Reshaping a minibinder against a nucleotidyltransferase domain

A phenylalanine sits beside a proline in a loop of this target, a polymerase beta nucleotidyltransferase domain-containing protein from Pseudomonadota. Together they form a small hydrophobic patch among mostly charged neighbours.

The target sequence: MQRIDPRDREEIVRILAPLAQRHQAIVYLFGSRARGDARRTSDIDLAVRAAMPIPADTLAEAKQALEDSRVPFRVDLVDYETAASELRQAIDAEGVAWIG

The starting minibinder, 94 residues long: SRERLRRIAERMREQFREVLRAVRDFFRDVLENQPGLPEGEISRRAREIYNDGAREIIRRFGDEPPDVVERVRREQERIFNAQLRNFLEFKRRQ

Computed backbone of the complex, before any changes:
Amino acid sequence: MQRIDPRDREEIVRILAPLAQRHQAIVYLFGSRARGDARRTSDIDLAVRAAMPIPADTLAEAKQALEDSRVPFRVDLVDYETAASELRQAIDAEGVAWIG
Amino acid sequence: SRERLRRIAERMREQFREVLRAVRDFFRDVLENQPGLPEGEISRRAREIYNDGAREIIRRFGDEPPDVVERVRREQERIFNAQLRNFLEFKRRQ
């Protein structure tokens, strides 16, 4: 059983691919949807990782595009390089690359 | 003035983001707390949330150029309808 509708993943990838290409970034799915928890989850947790933190305005534009999308769930997007250590550990342990 | 019209549209879109967040919050509530809610009721309640928010936004922008307001209104309604459709299809597969 799929944890994320392929059409929602395609929409997210379409929105984030330009940012990933421009910054040579990897985009990871993490959190409960990456772990495969049997529980229904409402949020889609994404992390972007590049050699340098993504510029704040670029990240804000990506978040706005995700909010304007047809994805019916909240999508949380964090920058790996500025994330707290607990969050980095979760991404390291369970992240699944969607782009890059 | 094309730049002014773009700013008006973007201000409207910013307010619609709050409405779409409320719709998504309702979808989360359905999955977490009301898994047996019938599709007709899900649709009715999601449309109520969207329509109440959209009507308030349209009223706030009542002094702005009608063609800009109508363009954003249609754009946002298409997004909402797609979100509802995608949510119902996702739920059916659960």
């Amino acid at each position: 059983m799929q944890r994320i509708d392929p059409r929602d993943r395609e929409e997210i990838v379409r929105i984030l691919a330009p940012l990933a290409q421009r910054h040579q970034a990897i985009v990871y799915l993490f959190g409960s949807r990456a772990r495969g928890d049997a529980r229904r989850t409402s949020d889609i947790d994404l992390a972007v990782r590049a050699a340098m933190p993504i510029p704040a305005d670029t990240l804000a534009e990506a978040k706005q595009a995700l909010e304007d999308s047809r994805v019916p769930f909240r999508v949380d997007l964090v920058d790996y390089e500025t994330a707290a250590s607990e969050l980095r550990q979760a991404i390291d342990a369970e992240g699944v690359a969607w782009i890059g | 003035s094309r730049e002014r019209l773009r700013r008006i549209a973007e201000r409207m879109r910013e307010q619609f983001r709050e409405v779409l967040r409320a719709v998504r919050d309702f979808f989360r509530d359905v999955l977490e707390n009301q898994p047996g809610l019938p599709e007709g009721e899900i649709s009715r309640r999601a449309r109520e949330i969207y329509n109440d928010g959209a009507r308030e936004i349209i009223r706030r922008f009542g002094d702005e150029p009608p063609d800009v307001v109508e363009r954003v209104r249609r754009e946002q309604e298409r997004i909402f309808n797609a979100q509802l459709r995608n949510f119902l299809e996702f739920k059916r597969r659960q």

All structures here were computed, and every change in binding is a prediction rather than a measurement.

The binder met that patch, the target's Pro72 and Phe73, with its first and third helices. Nearby lay the target's acidic Glu67 and Asp68 and its basic Arg70 and Arg74. Each variant was made from the best design so far, called the parent, and compared with it.

The first variant combined R21K, R28P and P35D, and predicted binding was greatly reduced. In the first helix, the binder's Arg21 and Arg28 had formed salt bridges with the target's Glu67 and Asp43, while its loop residue Pro35 only grazed the target. The variant could not be placed reliably. Proline may have disrupted the helix, but its effect was not isolated.

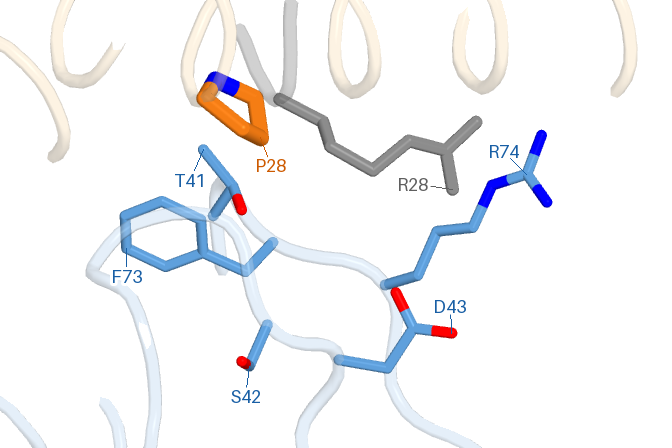
R28P near the target's Ser42, Asp43 and Arg74, with the old side chain gray, the new one orange and target residues blue. These views use one predicted model apiece and draw its polar contacts as dashes; some don't hold up in repeat predictions, and the text doesn't count them.

With R24M alone, computed binding went down sharply. From the first helix, Arg24 had hydrogen-bonded to the target's backbone at Glu67, Ser69, Val71 and Phe73, and lain against Pro72, Phe73 and Arg74. Methionine is long but uncharged and cannot donate those bonds, which may be why no dependable complex emerged.

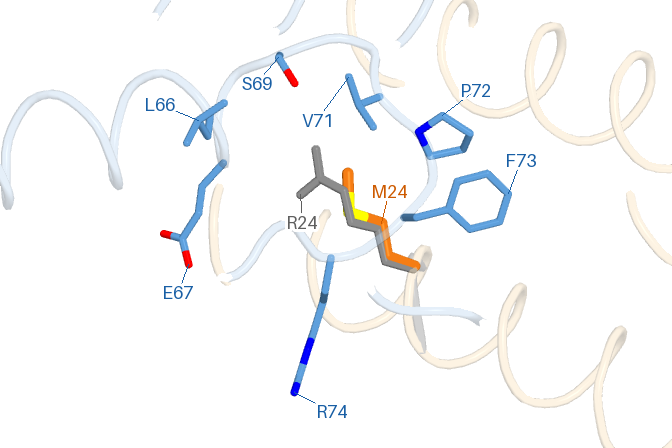
R24M overlaid on the parent's pose, beside the target's Glu67, Ser69, Val71 and Phe73.

R24Q also gave a far poorer predicted binder, with no clear placement on the target. Glutamine can donate hydrogen bonds, but it is shorter than arginine and neutral. Polarity alone apparently did not satisfy this stretch of target backbone.

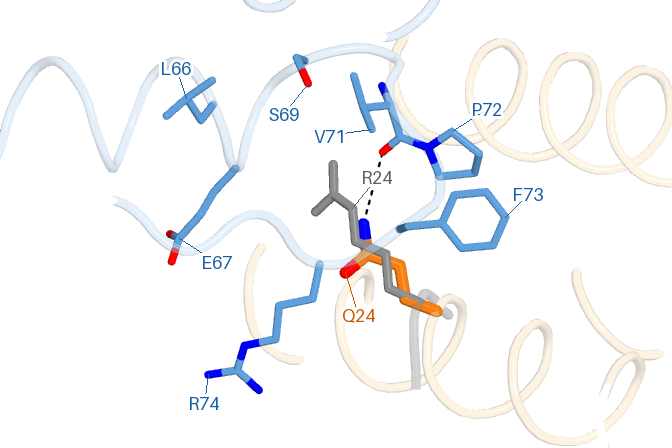
R24Q facing the target's Glu67, Ser69, Val71 and Phe73.

Pairing E10A with R24K improved predicted binding. The binder's Lys24 still lay along the target's Pro72, Phe73 and Arg74, but bonded to the backbone only at Glu67. Its positive charge plausibly suited the backbone oxygens there, as neutral methionine and glutamine had not. Earlier in the helix, Ala10 gave up a faint contact with the target's Gln64, and in the third helix Asn86 took over from Ala82 against the target's Arg70, adding a backbone hydrogen bond. Neither substitution could be credited alone, and both passed into the new parent.

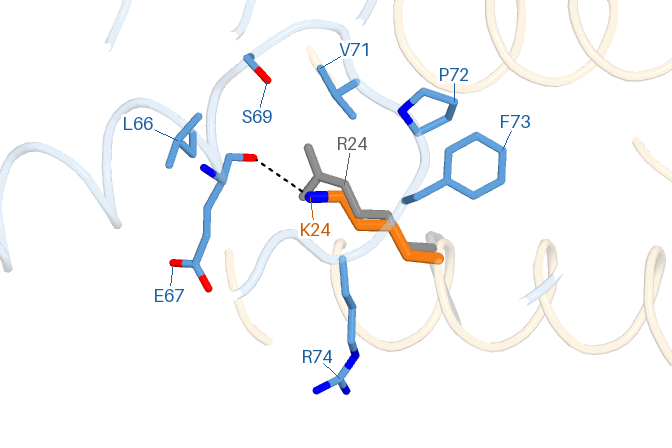
R24K alongside the target's Glu67, Pro72, Phe73 and Arg74.

E32H with Q83Y was expected to hurt badly. The binder's Glu32 had rested on the target's Thr41, while Gln83, in the third helix, had hydrogen-bonded to the target's backbone at Glu67 and Ser69. A bulky tyrosine probably could not reproduce that close fit, though the complex was too uncertain to show it.

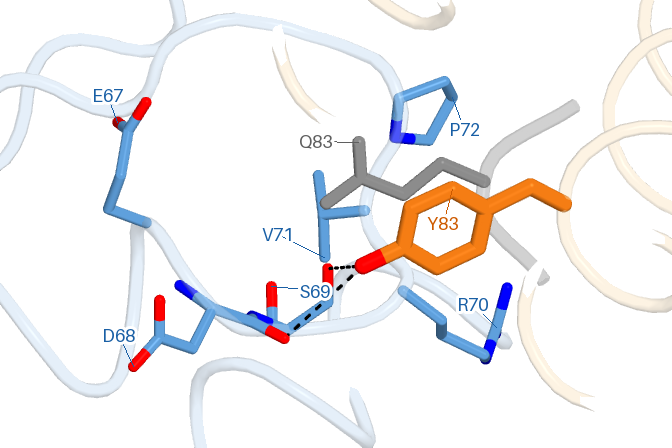
Q83Y near the target's Glu67, Ser69, Arg70 and Pro72.

Computed binding fell steeply with R17G and R21M. These first-helix arginines had formed salt bridges with the target's Asp68 and Glu67, respectively. Met21 still touched the target's Glu67 and Arg74, but Gly17 hardly reached the surface. Losing both bridges, perhaps along with some helix stability, seemed to outweigh a new bond from the binder's Lys24 to the target's Val71 backbone.

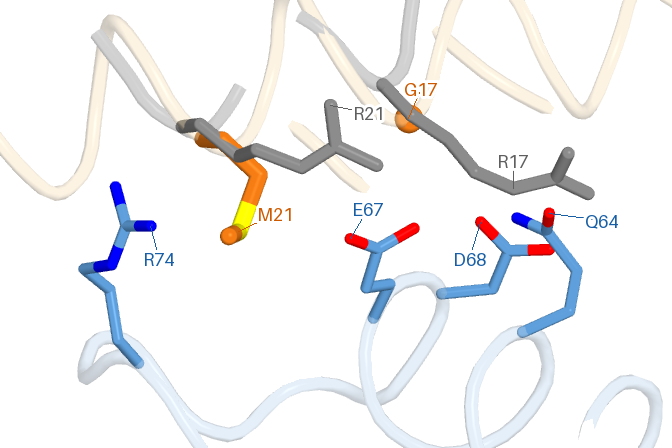
R17G and R21M opposite the target's Gln64, Glu67, Asp68 and Arg74.

E75A made a better predicted binder and was carried forward. Neither glutamate nor alanine at this third-helix position touched the target consistently. Elsewhere, the binder's Leu31 gained contact with the target's Thr41, and its Lys24 lost the bond to the target's Glu67 backbone. These contacts did not explain the gain, although alanine's preference for helices may have contributed.

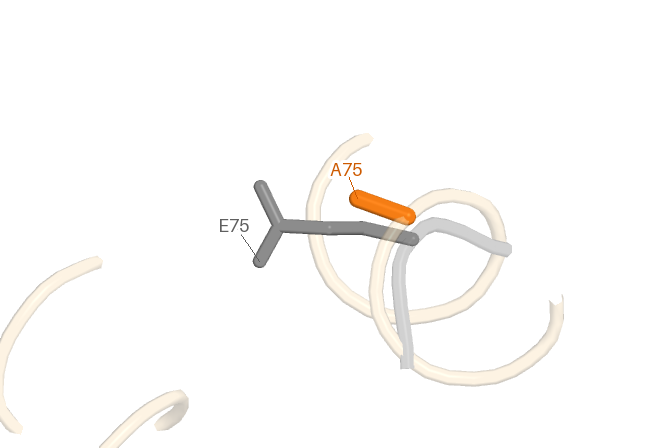
E75A, with no target residue close enough to be drawn.

I79K and A82S together greatly reduced predicted binding. In the third helix, Ile79 had leaned on the target's Asp68 and Ala82 had brushed the target's Arg70. Lysine might seem a natural partner for aspartate, yet no convincing complex formed. This helix face may have needed its nonpolar surface.

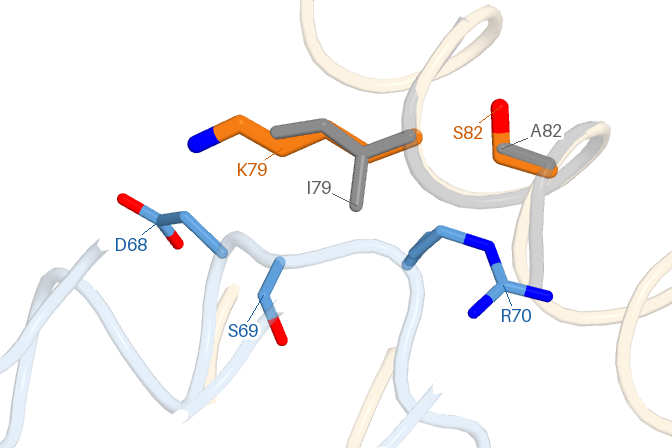
I79K and A82S overlaid on the parent's pose, near the target's Asp68, Ser69 and Arg70.

The variant carrying K24R, Q83R and F90Y was a much poorer predicted binder, and its position on the target was unresolved. All three sites had touched the target's Pro72 or Phe73. Arginine at 24 had been workable in the starting design, so suspicion fell more on the other two, particularly the exchange of Gln83's backbone-binding amide for a positive charge beside the target's Arg70.

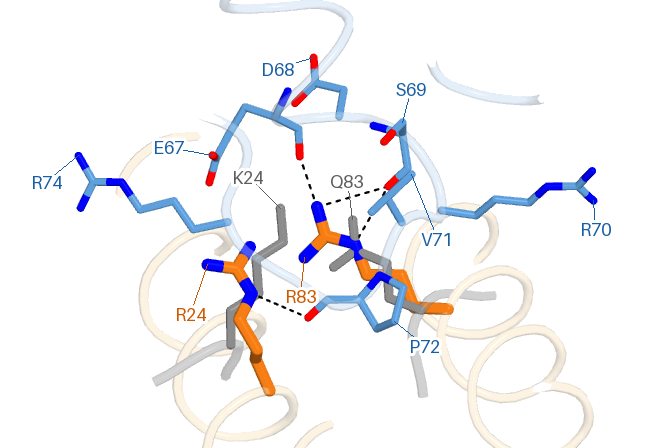
Q83R and K24R around the target's Glu67, Arg70, Pro72 and Arg74.

With R28Q, E32D and Q76Y, computed binding went up. The binder's Gln28 stayed on the target's Thr41, giving up a salt bridge with Asp43 but removing a positive charge from beside Arg74. Its Asp32 lost a bridge to the target's Arg39, instead touching Arg40 and bonding to the Thr41 backbone. In the third helix, where Gln76 had made no lasting contact, Tyr76 lay against the target's Asp68 and hydrogen-bonded to it. Less repulsion and the added contact were both plausible causes, and all three substitutions joined the parent.

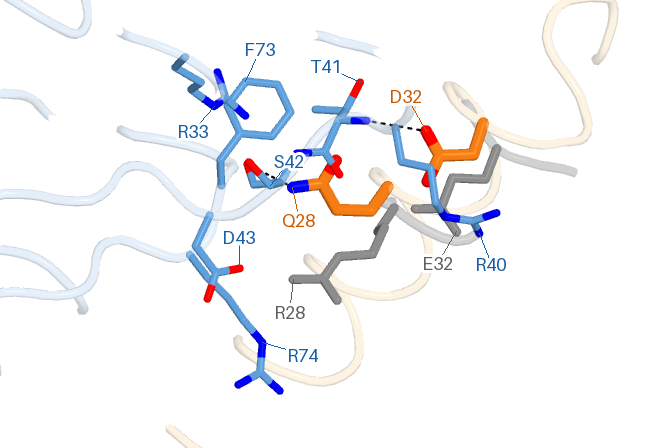
R28Q and E32D beside the target's Arg40, Thr41, Asp43 and Arg74.

L31V left predicted binding essentially unchanged. Valine, like leucine, reached the target's Phe73 from the first helix, suggesting that a smaller hydrophobic side chain sufficed. The binder's Asp32 and Asn86 lost some contact with the target's Thr41 and Arg70, and the parent was retained.

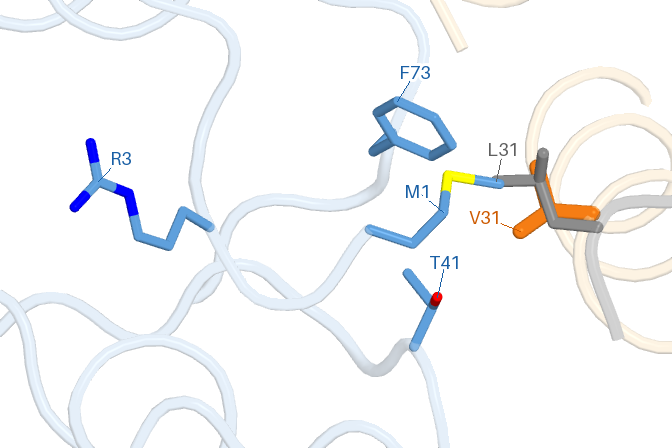
L31V near the target's Thr41 and Phe73.

R21W with F27Y was expected to hurt. The binder's Tyr27 sat on the target's Pro72 as phenylalanine had, whereas Trp21 kept contact with the target's Arg74 but lost the salt bridge to Glu67. That missing charge pair was the likelier cause.

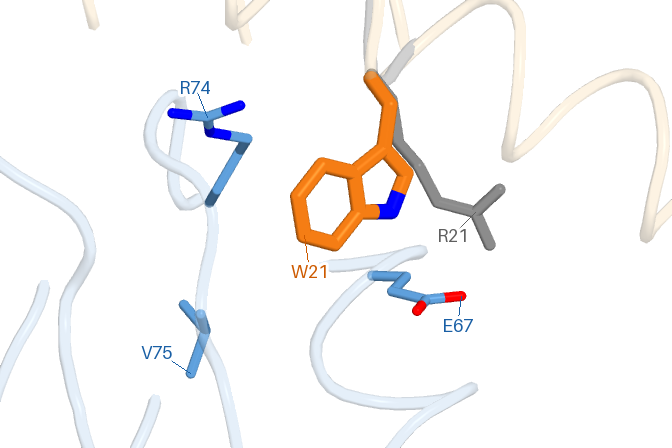
R21W beside the target's Glu67 and Arg74.

L20H, F87V and Q94G sent computed binding far down. In the third helix, Phe87 had covered the target's Pro72 and Phe73, but valine reached only the proline, and the binder's Lys24 also left Phe73. His20 lost a marginal contact with the target's Glu67, while the binder's Phe90 and terminal Gly94 picked up contacts with the target's Arg40. Uncovering the hydrophobic patch probably cost more than these could repay.

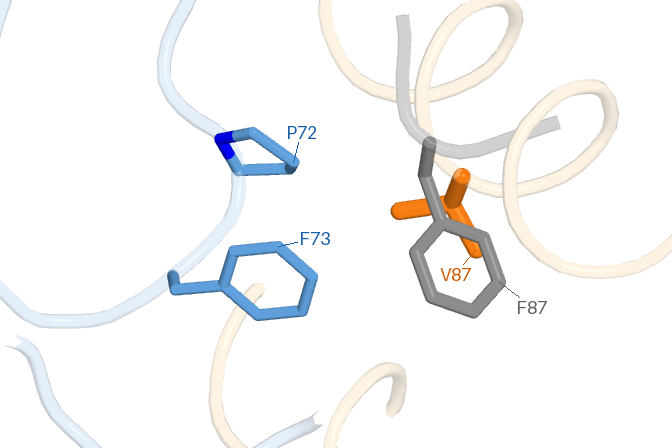
F87V next to the target's Pro72 and Phe73.

Predicted binding was also much reduced by R17Y, K24M and D32Y, which yielded no trustworthy arrangement. The replaced first-helix residues had supplied, respectively, a salt bridge to the target's Asp68, a positive side chain along Pro72 to Arg74, and a bond to the Thr41 backbone. Methionine at 24 had already fared badly alone, so the tyrosines could not be judged separately.

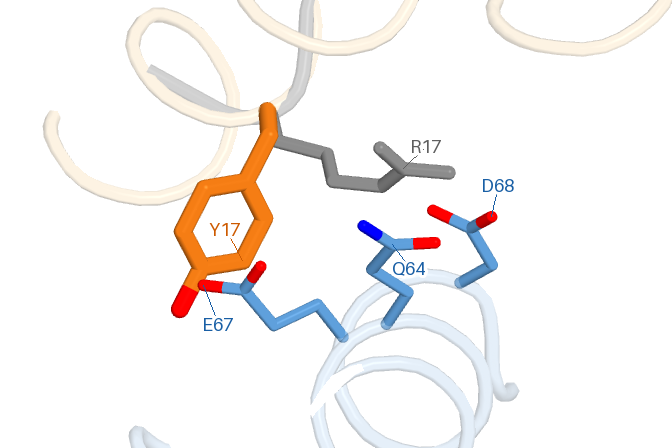
R17Y overlaid on the parent's pose, by the target's Gln64, Glu67 and Asp68.

K24L plus E89D produced a far poorer predicted binder, again without a reliable placement. Leucine removed the charge at binder position 24, echoing the other neutral replacements. Shortening Glu89 in the third helix may also have strained its salt bridge with the target's Arg7.

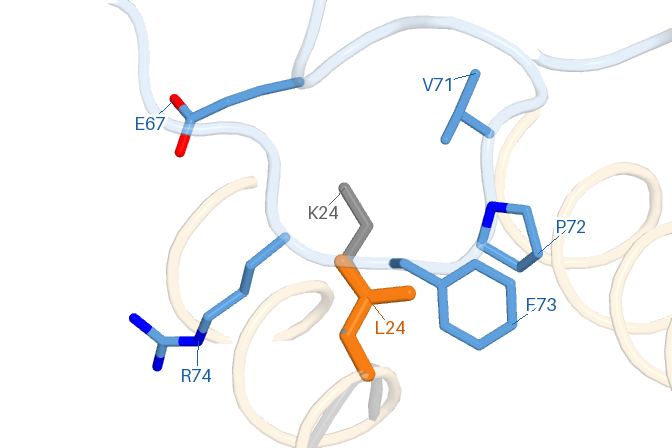
K24L overlaid on the parent's pose, against the target's Pro72, Phe73 and Arg74.

Together, D25G, N33W and Y76R were expected to hurt severely. The binder's Asp25 had paired with the target's Arg74, its Asn33 had skimmed the target's Arg40, and its Tyr76 had bonded to the target's Asp68. The new contacts could not be established, but the lost salt bridge, a glycine within the first helix and the missing ring were all possible causes.

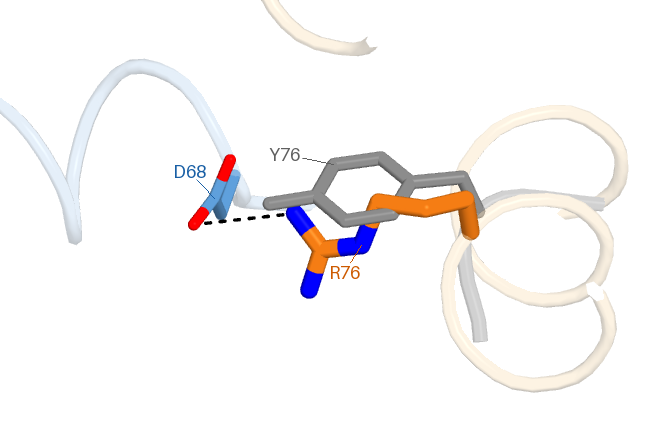
Y76R beside the target's Asp68.

R17K with F90Y strongly reduced predicted binding. The binder's Lys17 kept the salt bridge to the target's Asp68 and contact with Gln64, but no longer touched Glu67. In the third helix, Tyr90 stayed on the target's Phe73 but lost Asp5. These modest changes did not readily explain so large a drop.

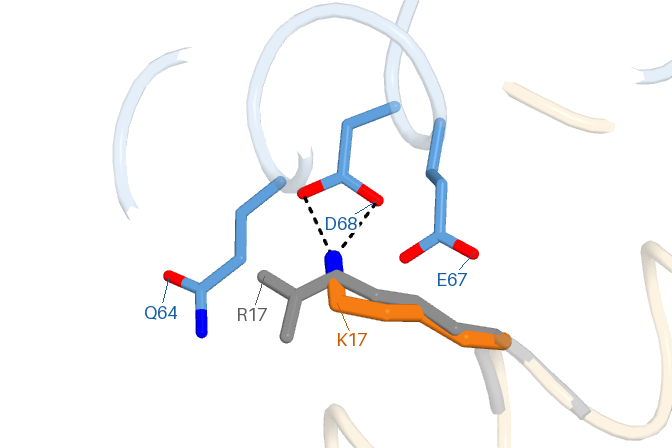
R17K facing the target's Gln64, Glu67 and Asp68.

After D25E and N86S, computed binding was about the same, and neither was kept. The binder's Glu25 lost the salt bridge to the target's Arg74, suggesting that this pair was dispensable. Its Ser86 gave up some contact with the target's Arg70 but preserved the backbone hydrogen bond there and still touched Pro72.

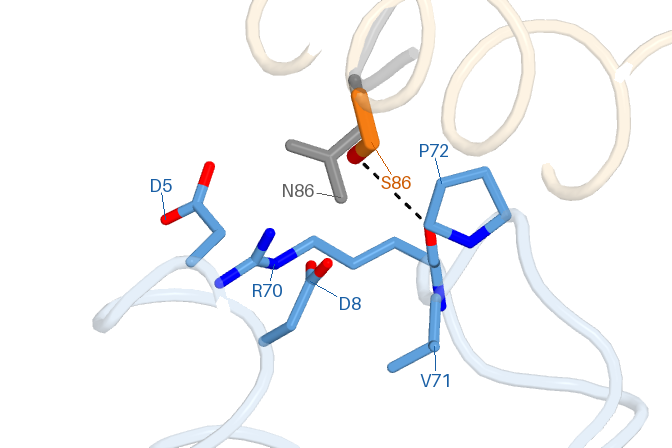
N86S near the target's Arg70, Val71 and Pro72.

The best design overall carried E10A, R24K, R28Q, E32D, E75A and Q76Y, and was a far better predicted binder than the starting design.

Its sequence: SRERLRRIAARMREQFREVLRAVKDFFQDVLDNQPGLPEGEISRRAREIYNDGAREIIRRFGDEPPDVVERVRRAYERIFNAQLRNFLEFKRRQ

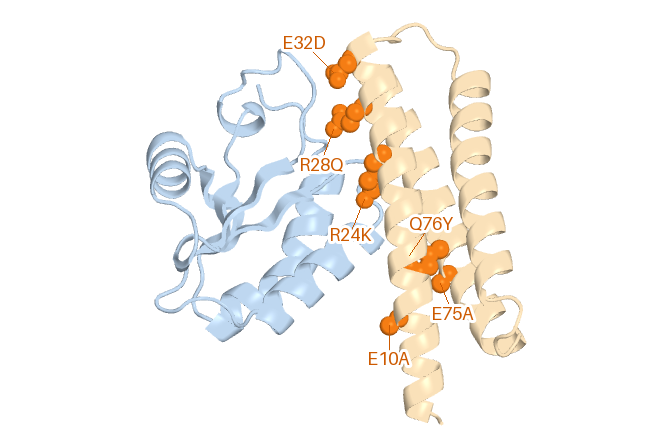
The final complex, with the target pale blue, the binder pale orange and side chains that differ from the start as orange spheres.

The predictions favored a binder that covered the target's Pro72 and Phe73 with hydrophobic side chains, here Phe27, Leu31, Phe87 and Phe90, with valine tolerated at 31. The clearest requirement was a long, positive side chain at binder position 24, lysine in the best design. Around that centre, the favored binder had Arg17 and Arg21 paired with the target's Asp68 and Glu67, Gln83 and a small polar residue at 86 bonding to the loop's backbone, Tyr76 and Ile79 against the target's Asp68, and Glu89 opposite the target's Arg7. Its Gln28 and Asp32 met the target's Thr41.

The predictions argued against a neutral residue at binder position 24. Less certainly, since these substitutions came in groups, they also disfavored replacing the arginines at 17 and 21, enlarging 83, shrinking 87, putting lysine at 79 or tyrosine at 90, and placing proline or glycine within the first helix.